The starting design is a nanobody set against a bacterial BolA family transcriptional regulator. Its CDR2 and CDR3 loops lie across the target's strands and a helix near the end of the chain.

Target sequence: MTFGEIRERIERELGEGTKAHIEGMPGVTADHVQGLIVSPQFEGKTMIACHRMVMQLFNTEIASNELHAFTFKTFTPEQYEQQFQQISVPGKG

Starting nanobody: EVQLQASGGGLVQAGGSLRLSCAASGRSISDYVVAWFRQAPGKEREFVTAISGFLGSTSYTDSVKGRFTISRDNAKNTVYLEMNSLKPEDTAVYYCATLSSLGFLGSRNPLRMQYWGQGTQVTVSS

Predicted starting complex, target first:
Amino acid sequence: MTFGEIRERIERELGEGTKAHIEGMPGVTADHVQGLIVSPQFEGKTMIACHRMVMQLFNTEIASNELHAFTFKTFTPEQYEQQFQQISVPGKG
Amino acid sequence: EVQLQASGGGLVQAGGSLRLSCAASGRSISDYVVAWFRQAPGKEREFVTAISGFLGSTSYTDSVKGRFTISRDNAKNTVYLEMNSLKPEDTAVYYCATLSSLGFLGSRNPLRMQYWGQGTQVTVSS
């Protein structure tokens, strides 16, 4: 799968307001993929549940080993915003 | 991997306005947090503002809130800083810098940037 195909499936299947960034892992071949996914659909869910919601979109490609090294971080829009606002607070780190 | 070019500095009277640009090449800013820092003579470099190239979230240090506006244009791969109601205490060299969005979310110190542009001088006269 291309990075664009992975991004498009995630954004289509996880619902309105979902945004994904998909890239290759530094220093590794193009078949190793990492991502950042922000979705309102993650609200109220555990990290494990969010991860499963994403991975289940790719069950066929995982089973065929077409997608075998995919890691990612998941956030609600509110979680991403809260993390981002910490950049302006001196002394945090 | 990413190269940054800051521009738009100059001399302006107090109460005036300037627009700084941070043009990126090599990589898309949509993958990065882009921030402005400034350093006045004899002082430490300080955070001014940042924007998420990914989602467009913004953050400002308190002293510039309401006067400065950060924005992005992903098609031009450029981040802008609109500075209004300028004061003599805004006089500094202004730097743009980036940290990958994935690196930002994993970072214990989100102000520790990966890539830095050359600075542009802003001088506000009274």

All structures and binding effects here are model predictions, not experimental findings. Numbering runs sequentially along each chain rather than following an antibody scheme.

The binder's Phe54 and Leu102 rest on the target's strands, while its Val33, Ser52 and Phe104 gather around Phe84 of the helix. Each variant is compared with the reference, the best design so far. Swapped residues are always the binder's, and the residues they touch are the target's.

Problem: Arg27 in CDR1 has no steady contact, while Leu102 in CDR3 packs on Glu23, Gln34 and Leu36. What does Arg27→His/Leu102→His do?

Solution: It is predicted to impair binding, and no reliable pose emerges. Polar histidine may suit the strands less than leucine, though either swap could be responsible.

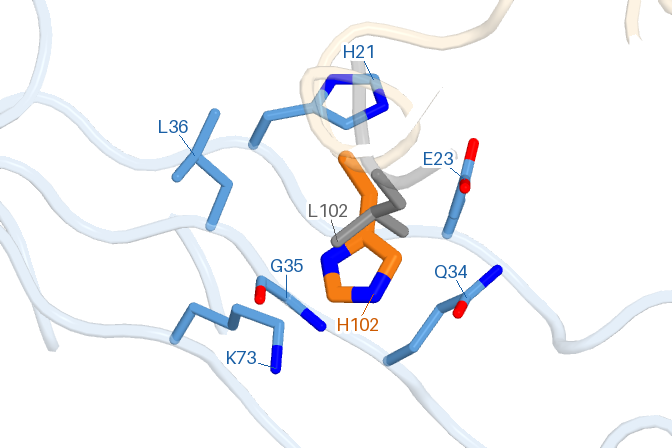
Leu102→His near target Glu23, Gln34 and Leu36, with the old side chain gray, the new one orange and target residues blue. The close-ups each come from a single predicted structure, whose polar contacts are dashed; some don't hold up in repeat predictions, and the text doesn't count them.

Problem: Ser52 in CDR2 hydrogen-bonds to Tyr80 and packs against it and Phe84. How does Ser52→Trp fare?

Solution: Predicted affinity decreases sharply, leaving the pose uncertain. The large indole probably cannot fit beside the two target rings.

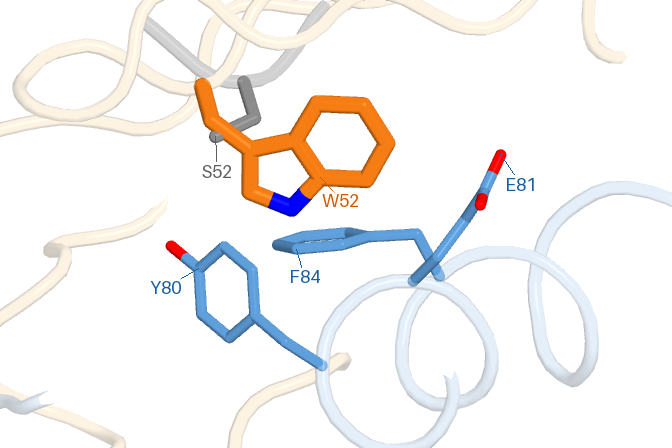
Ser52→Trp near target Tyr80, Glu81 and Phe84.

Problem: What about Ser52→Asp, at the same site beside Tyr80 and Phe84?

Solution: The swap is predicted to be neutral and is not kept. Aspartate, small and able to accept a hydrogen bond, reproduces serine's contacts.

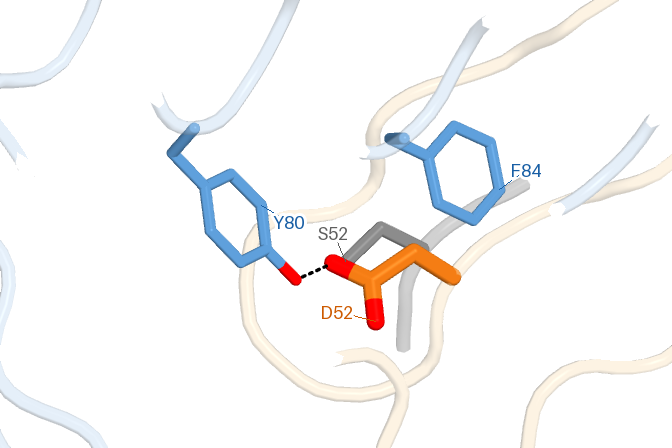
Ser52→Asp with target Tyr80 and Phe84.

Problem: Phe54 in CDR2 packs on Lys19, Ala20, Leu36, Val38 and Tyr80, while Ser107 in CDR3 lacks a steady partner. What follows from Phe54→Tyr/Ser107→Met?

Solution: This variant is predicted to bind more tightly and becomes the reference. The pose shifts: Tyr54 packs on and hydrogen-bonds to His21, Met107 reaches Phe84, and binder Phe104 gains Leu36 and Phe75. Both the hydroxyl and the added nonpolar cover could contribute.

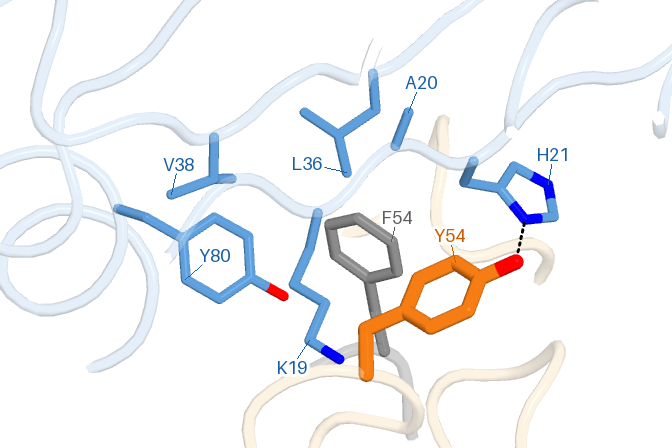
Phe54→Tyr among target Lys19, His21, Leu36 and Tyr80.

Problem: The backbone of Thr58 in CDR2 hydrogen-bonds to Gln85, and Leu102 now covers His21, Glu23, Gln34, Gly35 and Leu36. How does Thr58→Trp/Leu102→Lys compare?

Solution: It is expected to hurt badly, and the binder cannot be placed with confidence. Burying lysine's charge may be costly even near Glu23, but tryptophan's bulk could also be to blame.

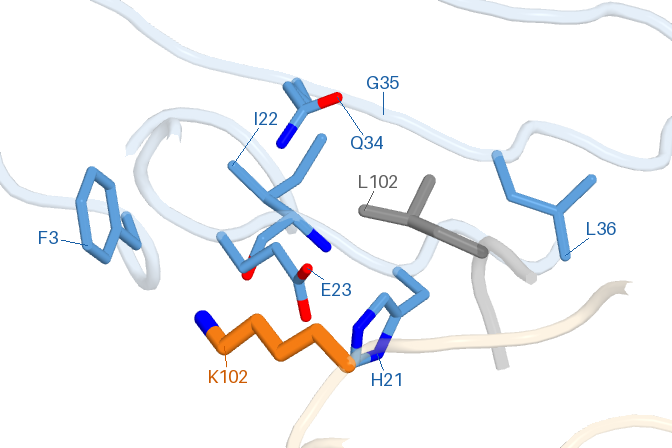
Leu102→Lys near target His21, Glu23 and Leu36.

Problem: Ser52 still touches Tyr80 and Phe84. What does Ser52→Asp do in the current reference?

Solution: Predicted affinity increases, and the swap is carried forward. Asp52 hydrogen-bonds to both Tyr80 and His21. The shifted pose probably brings His21 within reach, which would explain why the same swap was neutral earlier.

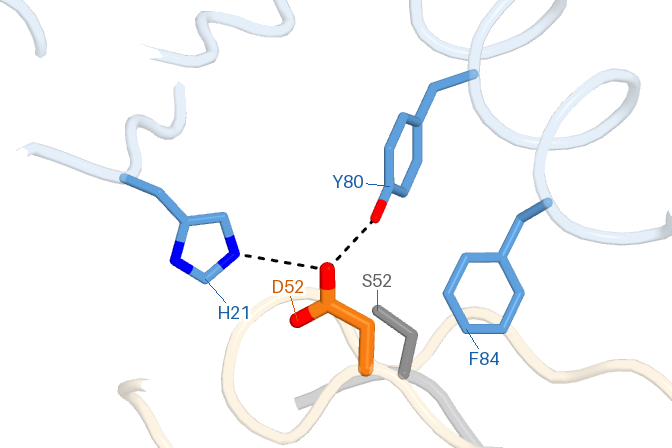
Ser52→Asp with target His21, Tyr80 and Phe84.

Problem: Ser59 in CDR2 packs on Phe84 and hydrogen-bonds to its backbone, while Asn109 in CDR3 has no lasting contact. What is the effect of Ser59→Val/Asn109→Trp?

Solution: The pair is predicted to be deleterious. In a shifted pose, Val59 touches Phe84, Gln85 and Ile87, and Trp109 touches Ile87, Val89 and Pro90. This packing apparently fails to offset the lost hydrogen bond and reduced strand contact.

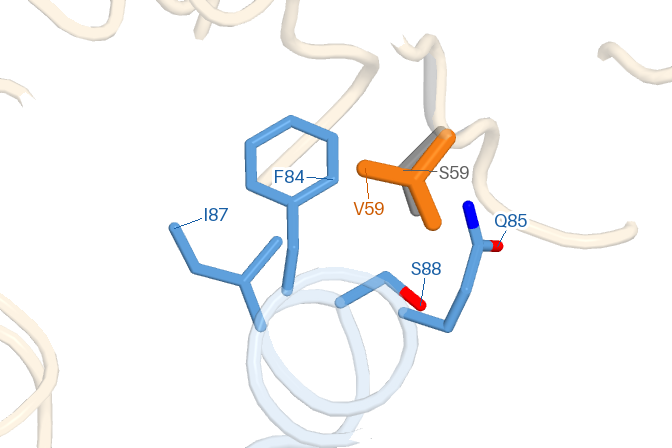
Ser59→Val near target Phe84, Gln85 and Ile87.

Problem: Leu55 in CDR2 rests on Lys19 and Tyr80, and Phe104 in CDR3 on Leu36, Phe75, Tyr80, Gln83 and Phe84. What happens with Leu55→Lys/Phe104→Asp?

Solution: The variant is predicted to bind much more weakly, with no dependable pose. Aspartate puts a charge in a largely nonpolar pocket, and lysine may repel Lys19; their effects cannot be separated.

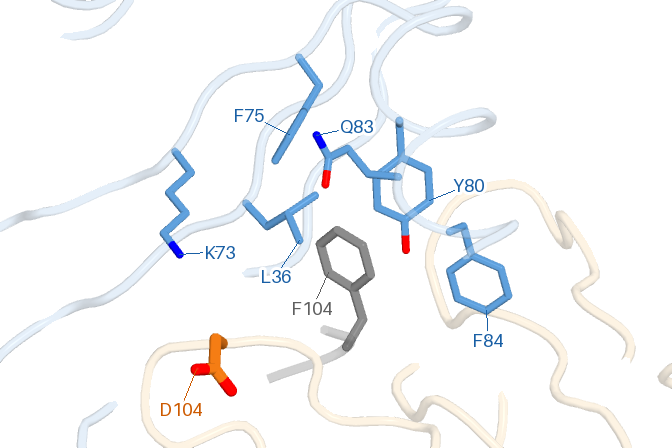
Phe104→Asp among target Leu36, Phe75, Tyr80 and Phe84.

Problem: Asn109 has no steady partner. What does Asn109→Trp do alone?

Solution: Predicted affinity decreases steeply. Trp109 reaches only Gly91, while binder Phe104 loses Leu36 and Phe75, and binder Met107 loses Phe84. The bulky ring seems to unsettle CDR3, and Val59 may have softened that cost earlier.

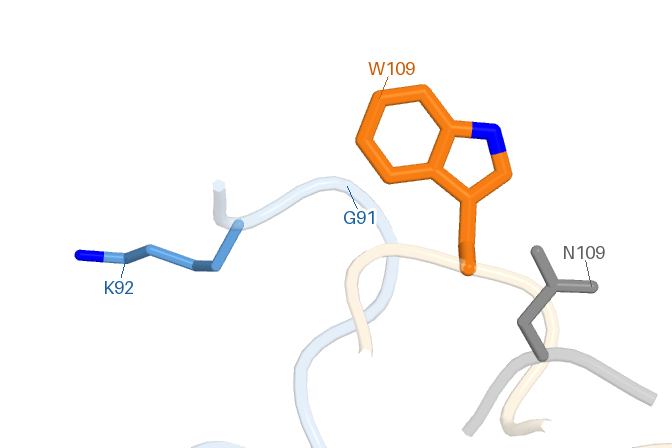
Asn109→Trp near target Gly91 and Lys92.

Problem: Val33 in CDR1 and Ser59 both lean on Phe84, the serine also bonding to its backbone. How does Val33→Thr/Ser59→Arg fare?

Solution: It is predicted to impair binding severely, and the pose becomes unreliable. Added polarity at 33 or a long, charged side chain at 59 could disturb the packing around Phe84.

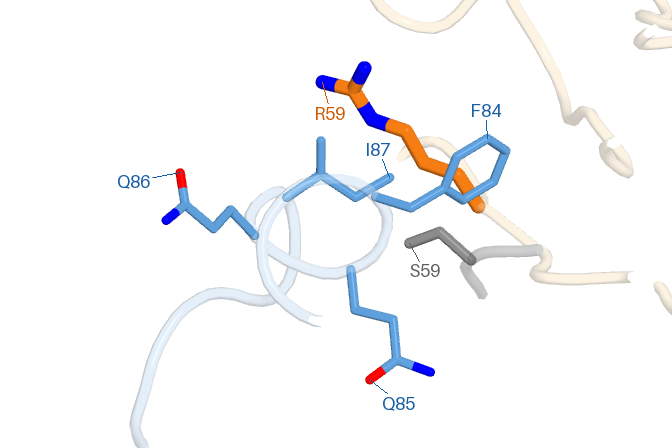
Ser59→Arg near target Phe84, Gln85 and Ile87.

Problem: Tyr54 now hydrogen-bonds to Glu11 and packs on Lys19 and His21, while Met107 lies on Phe84. What does Tyr54→Phe/Met107→Asn bring?

Solution: A large decrease in predicted affinity. The pose moves, Phe54 settles onto a strand patch including Leu36 and Val38, and Asn107 finds no steady partner. Losing the Glu11 bond and methionine's packing together probably explains it.

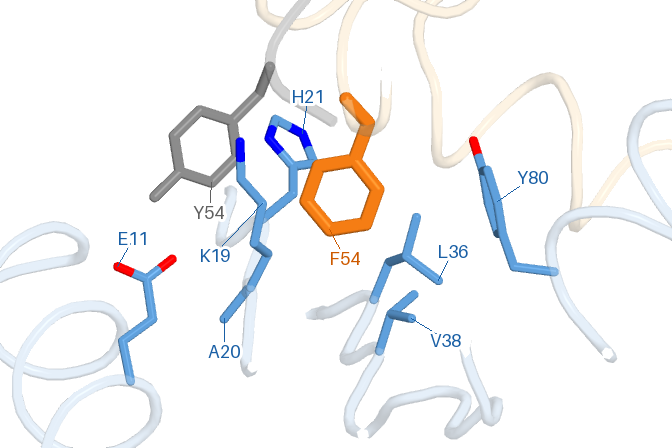
Tyr54→Phe near target Glu11, Lys19, His21 and Val38.

Problem: Ser57 in CDR2 hydrogen-bonds to Glu81 and packs on Tyr80 and Phe84, while Ser101 in CDR3 touches His21. What is expected of Ser57→Leu/Ser101→Thr?

Solution: It is expected to hurt. Leu57 touches the same residues but cannot hydrogen-bond through its side chain, Thr101 adds Tyr80, and binder Tyr54 loses its Glu11 bond. The lost polar contacts may outweigh the extra packing.

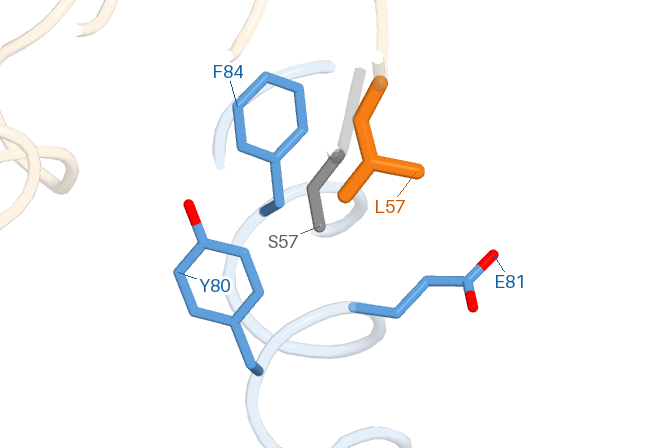
Ser57→Leu with target Tyr80, Glu81 and Phe84.

Problem: Asp52 bonds to His21 and Tyr80, and Tyr54 to Glu11. What results from Asp52→Gly/Tyr54→Phe?

Solution: Predicted affinity is essentially unchanged, and the reference stays. Gly52 only grazes Phe84, while Phe54 spreads over Lys19, Ala20, His21, Leu36 and Val38. That broader packing may compensate for the missing hydrogen bonds.

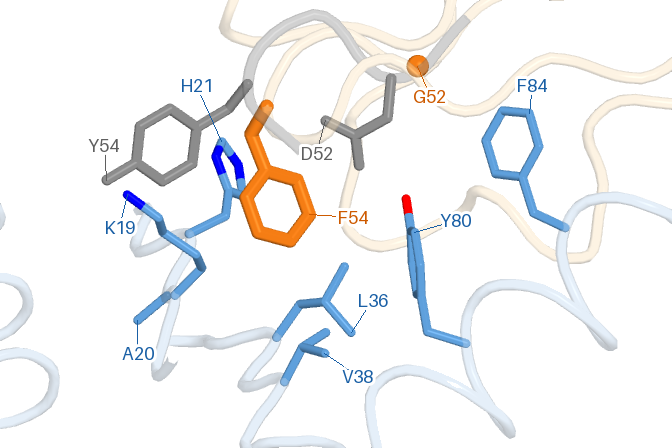
Asp52→Gly/Tyr54→Phe near target His21, Val38, Tyr80 and Phe84.

Problem: Leu55 covers Lys19 and Tyr80, and Met107 covers Phe84. How does Leu55→Gly/Met107→Asn compare?

Solution: Weaker binding is predicted. Gly55 has no steady contact, Asn107 just brushes Gln83, and the shifted pose loses hydrogen bonds to Tyr80 and Glu11. Removing nonpolar cover from the helix is a plausible cause.

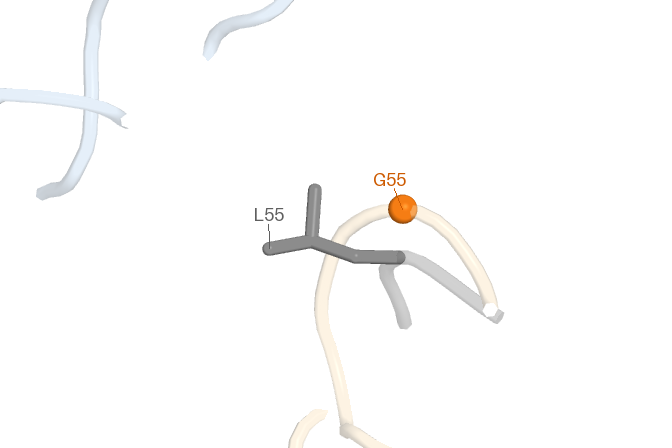
Leu55→Gly, with no target residue close enough to be drawn.

Problem: Leu55 sits against Tyr80 and the positively charged Lys19. What does Leu55→Glu do?

Solution: The swap is predicted to be deleterious. Glu55 touches the same residues, so the contacts alone do not explain it. No salt bridge appears, and partly burying the carboxylate may be costly.

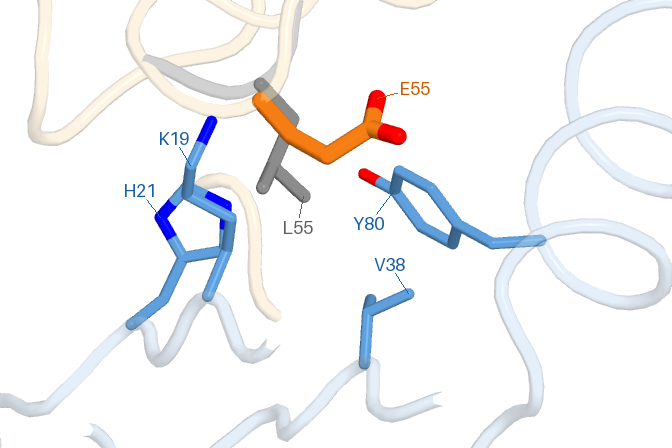
Leu55→Glu near target Lys19 and Tyr80.

Problem: Ser101 packs on His21. How does Ser101→Tyr fare?

Solution: Predicted affinity decreases. Tyr101 still touches His21, but binder Tyr54 and Leu102 no longer do, suggesting that the ring crowds them out.

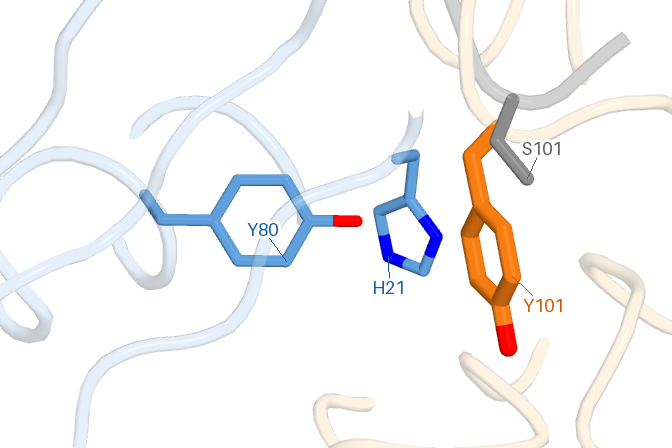
Ser101→Tyr with target His21 and Tyr80.

Problem: Tyr54 bonds to Glu11, while Leu105 in CDR3 now only skims Gln83 and Gln86. What comes of Tyr54→Phe/Leu105→Phe?

Solution: The pair is predicted to impair binding. Phe54 trades the Glu11 bond for strand packing, and Phe105 meets Phe75 and Gln83. Phe54 was tolerated alongside Gly52, so the cost may lie with Phe105 or depend on Asp52.

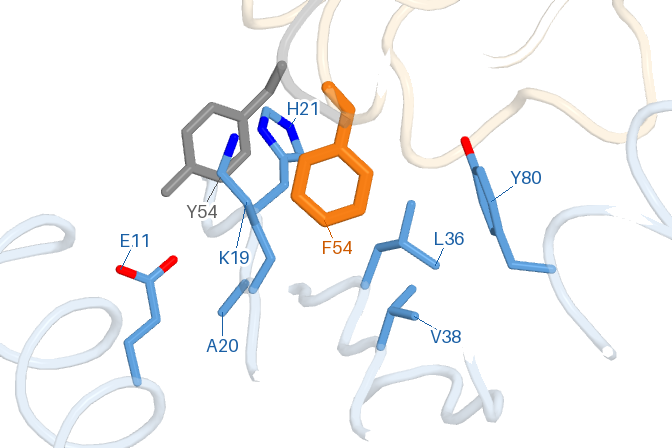
Tyr54→Phe among target Glu11, His21, Leu36 and Val38.

Problem: Met107 packs on Phe84. What does Met107→Asn do by itself?

Solution: It is expected to hurt. Asn107 makes no steady contact, the pose shifts, and binder Phe104 loses Leu36 and Phe75. Methionine probably helps hold CDR3 in place. The larger predicted loss with Tyr54→Phe added suggests that tyrosine also contributes.

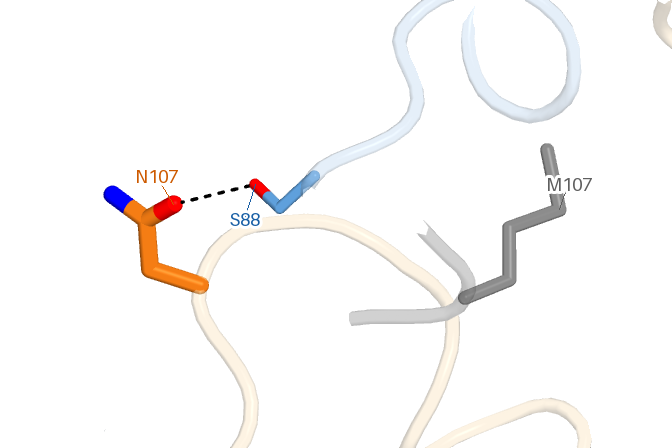
Met107→Asn near target Ser88.

Problem: Ser57 bonds to Glu81 beside Tyr80 and Phe84, and Leu105 has only slight contact with Gln83 and Gln86. What is the effect of Ser57→Asn/Leu105→Arg?

Solution: The pair is predicted to improve binding and becomes the reference. Asn57 preserves serine's contacts, while Arg105 hydrogen-bonds to Gln83 and makes a backbone hydrogen bond with Gln86. Binder Thr58 regains its bond to Gln85. Arginine plausibly suits this polar edge, though neither swap is tested alone.

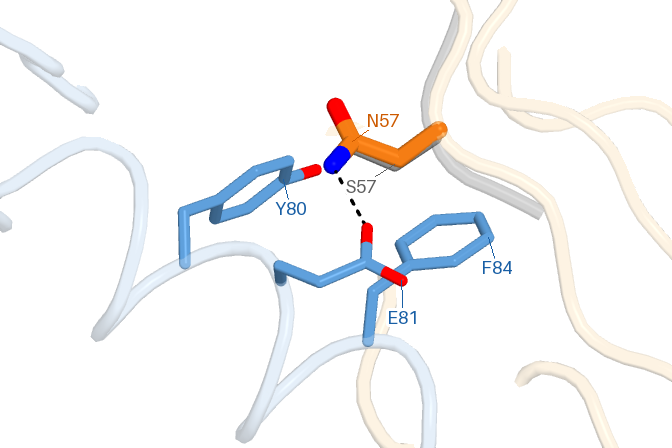
Ser57→Asn with target Tyr80, Glu81 and Phe84.

This variant is the best overall, carrying Ser52→Asp/Phe54→Tyr/Ser57→Asn/Leu105→Arg/Ser107→Met. Its interface is confidently modelled, and it is predicted to bind much more tightly than the start.

Final nanobody: EVQLQASGGGLVQAGGSLRLSCAASGRSISDYVVAWFRQAPGKEREFVTAIDGYLGNTSYTDSVKGRFTISRDNAKNTVYLEMNSLKPEDTAVYYCATLSSLGFRGMRNPLRMQYWGQGTQVTVSS

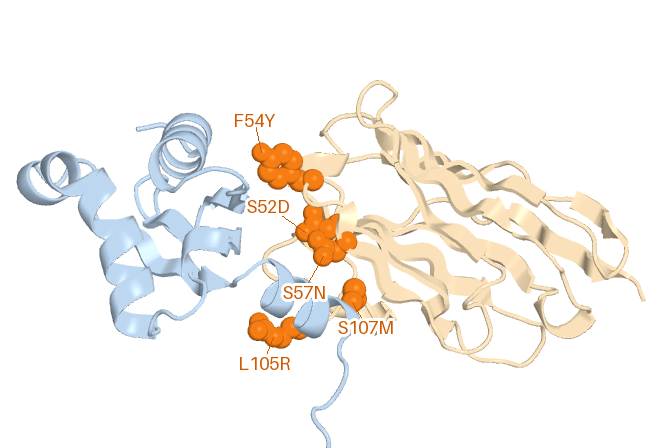
The final complex, with the target pale blue, the binder pale orange and side chains that differ from the start as orange spheres.

The predictions favor nonpolar cover on the target's helix and neighboring strands: binder Phe104 between Leu36, Phe75, Tyr80 and Phe84, Val33 and Met107 on Phe84, Leu102 across the strands, and Leu55 against Lys19 and Tyr80. The evidence is most direct at 55 and 107, where single swaps are tested.

Around that core they favor hydrogen-bonding side chains: binder Asp52 toward target His21 and Tyr80, Tyr54 toward Glu11, a small polar residue at 57 toward Glu81, and Arg105 toward Gln83. Glycine at 52 with phenylalanine at 54 is a comparable alternative.

They disfavor bulky rings at binder positions 52, 101 and 109, glutamate at 55 and asparagine at 107. On evidence from paired swaps only, charges at 102 and 104 and replacements for Ser59 also look best avoided.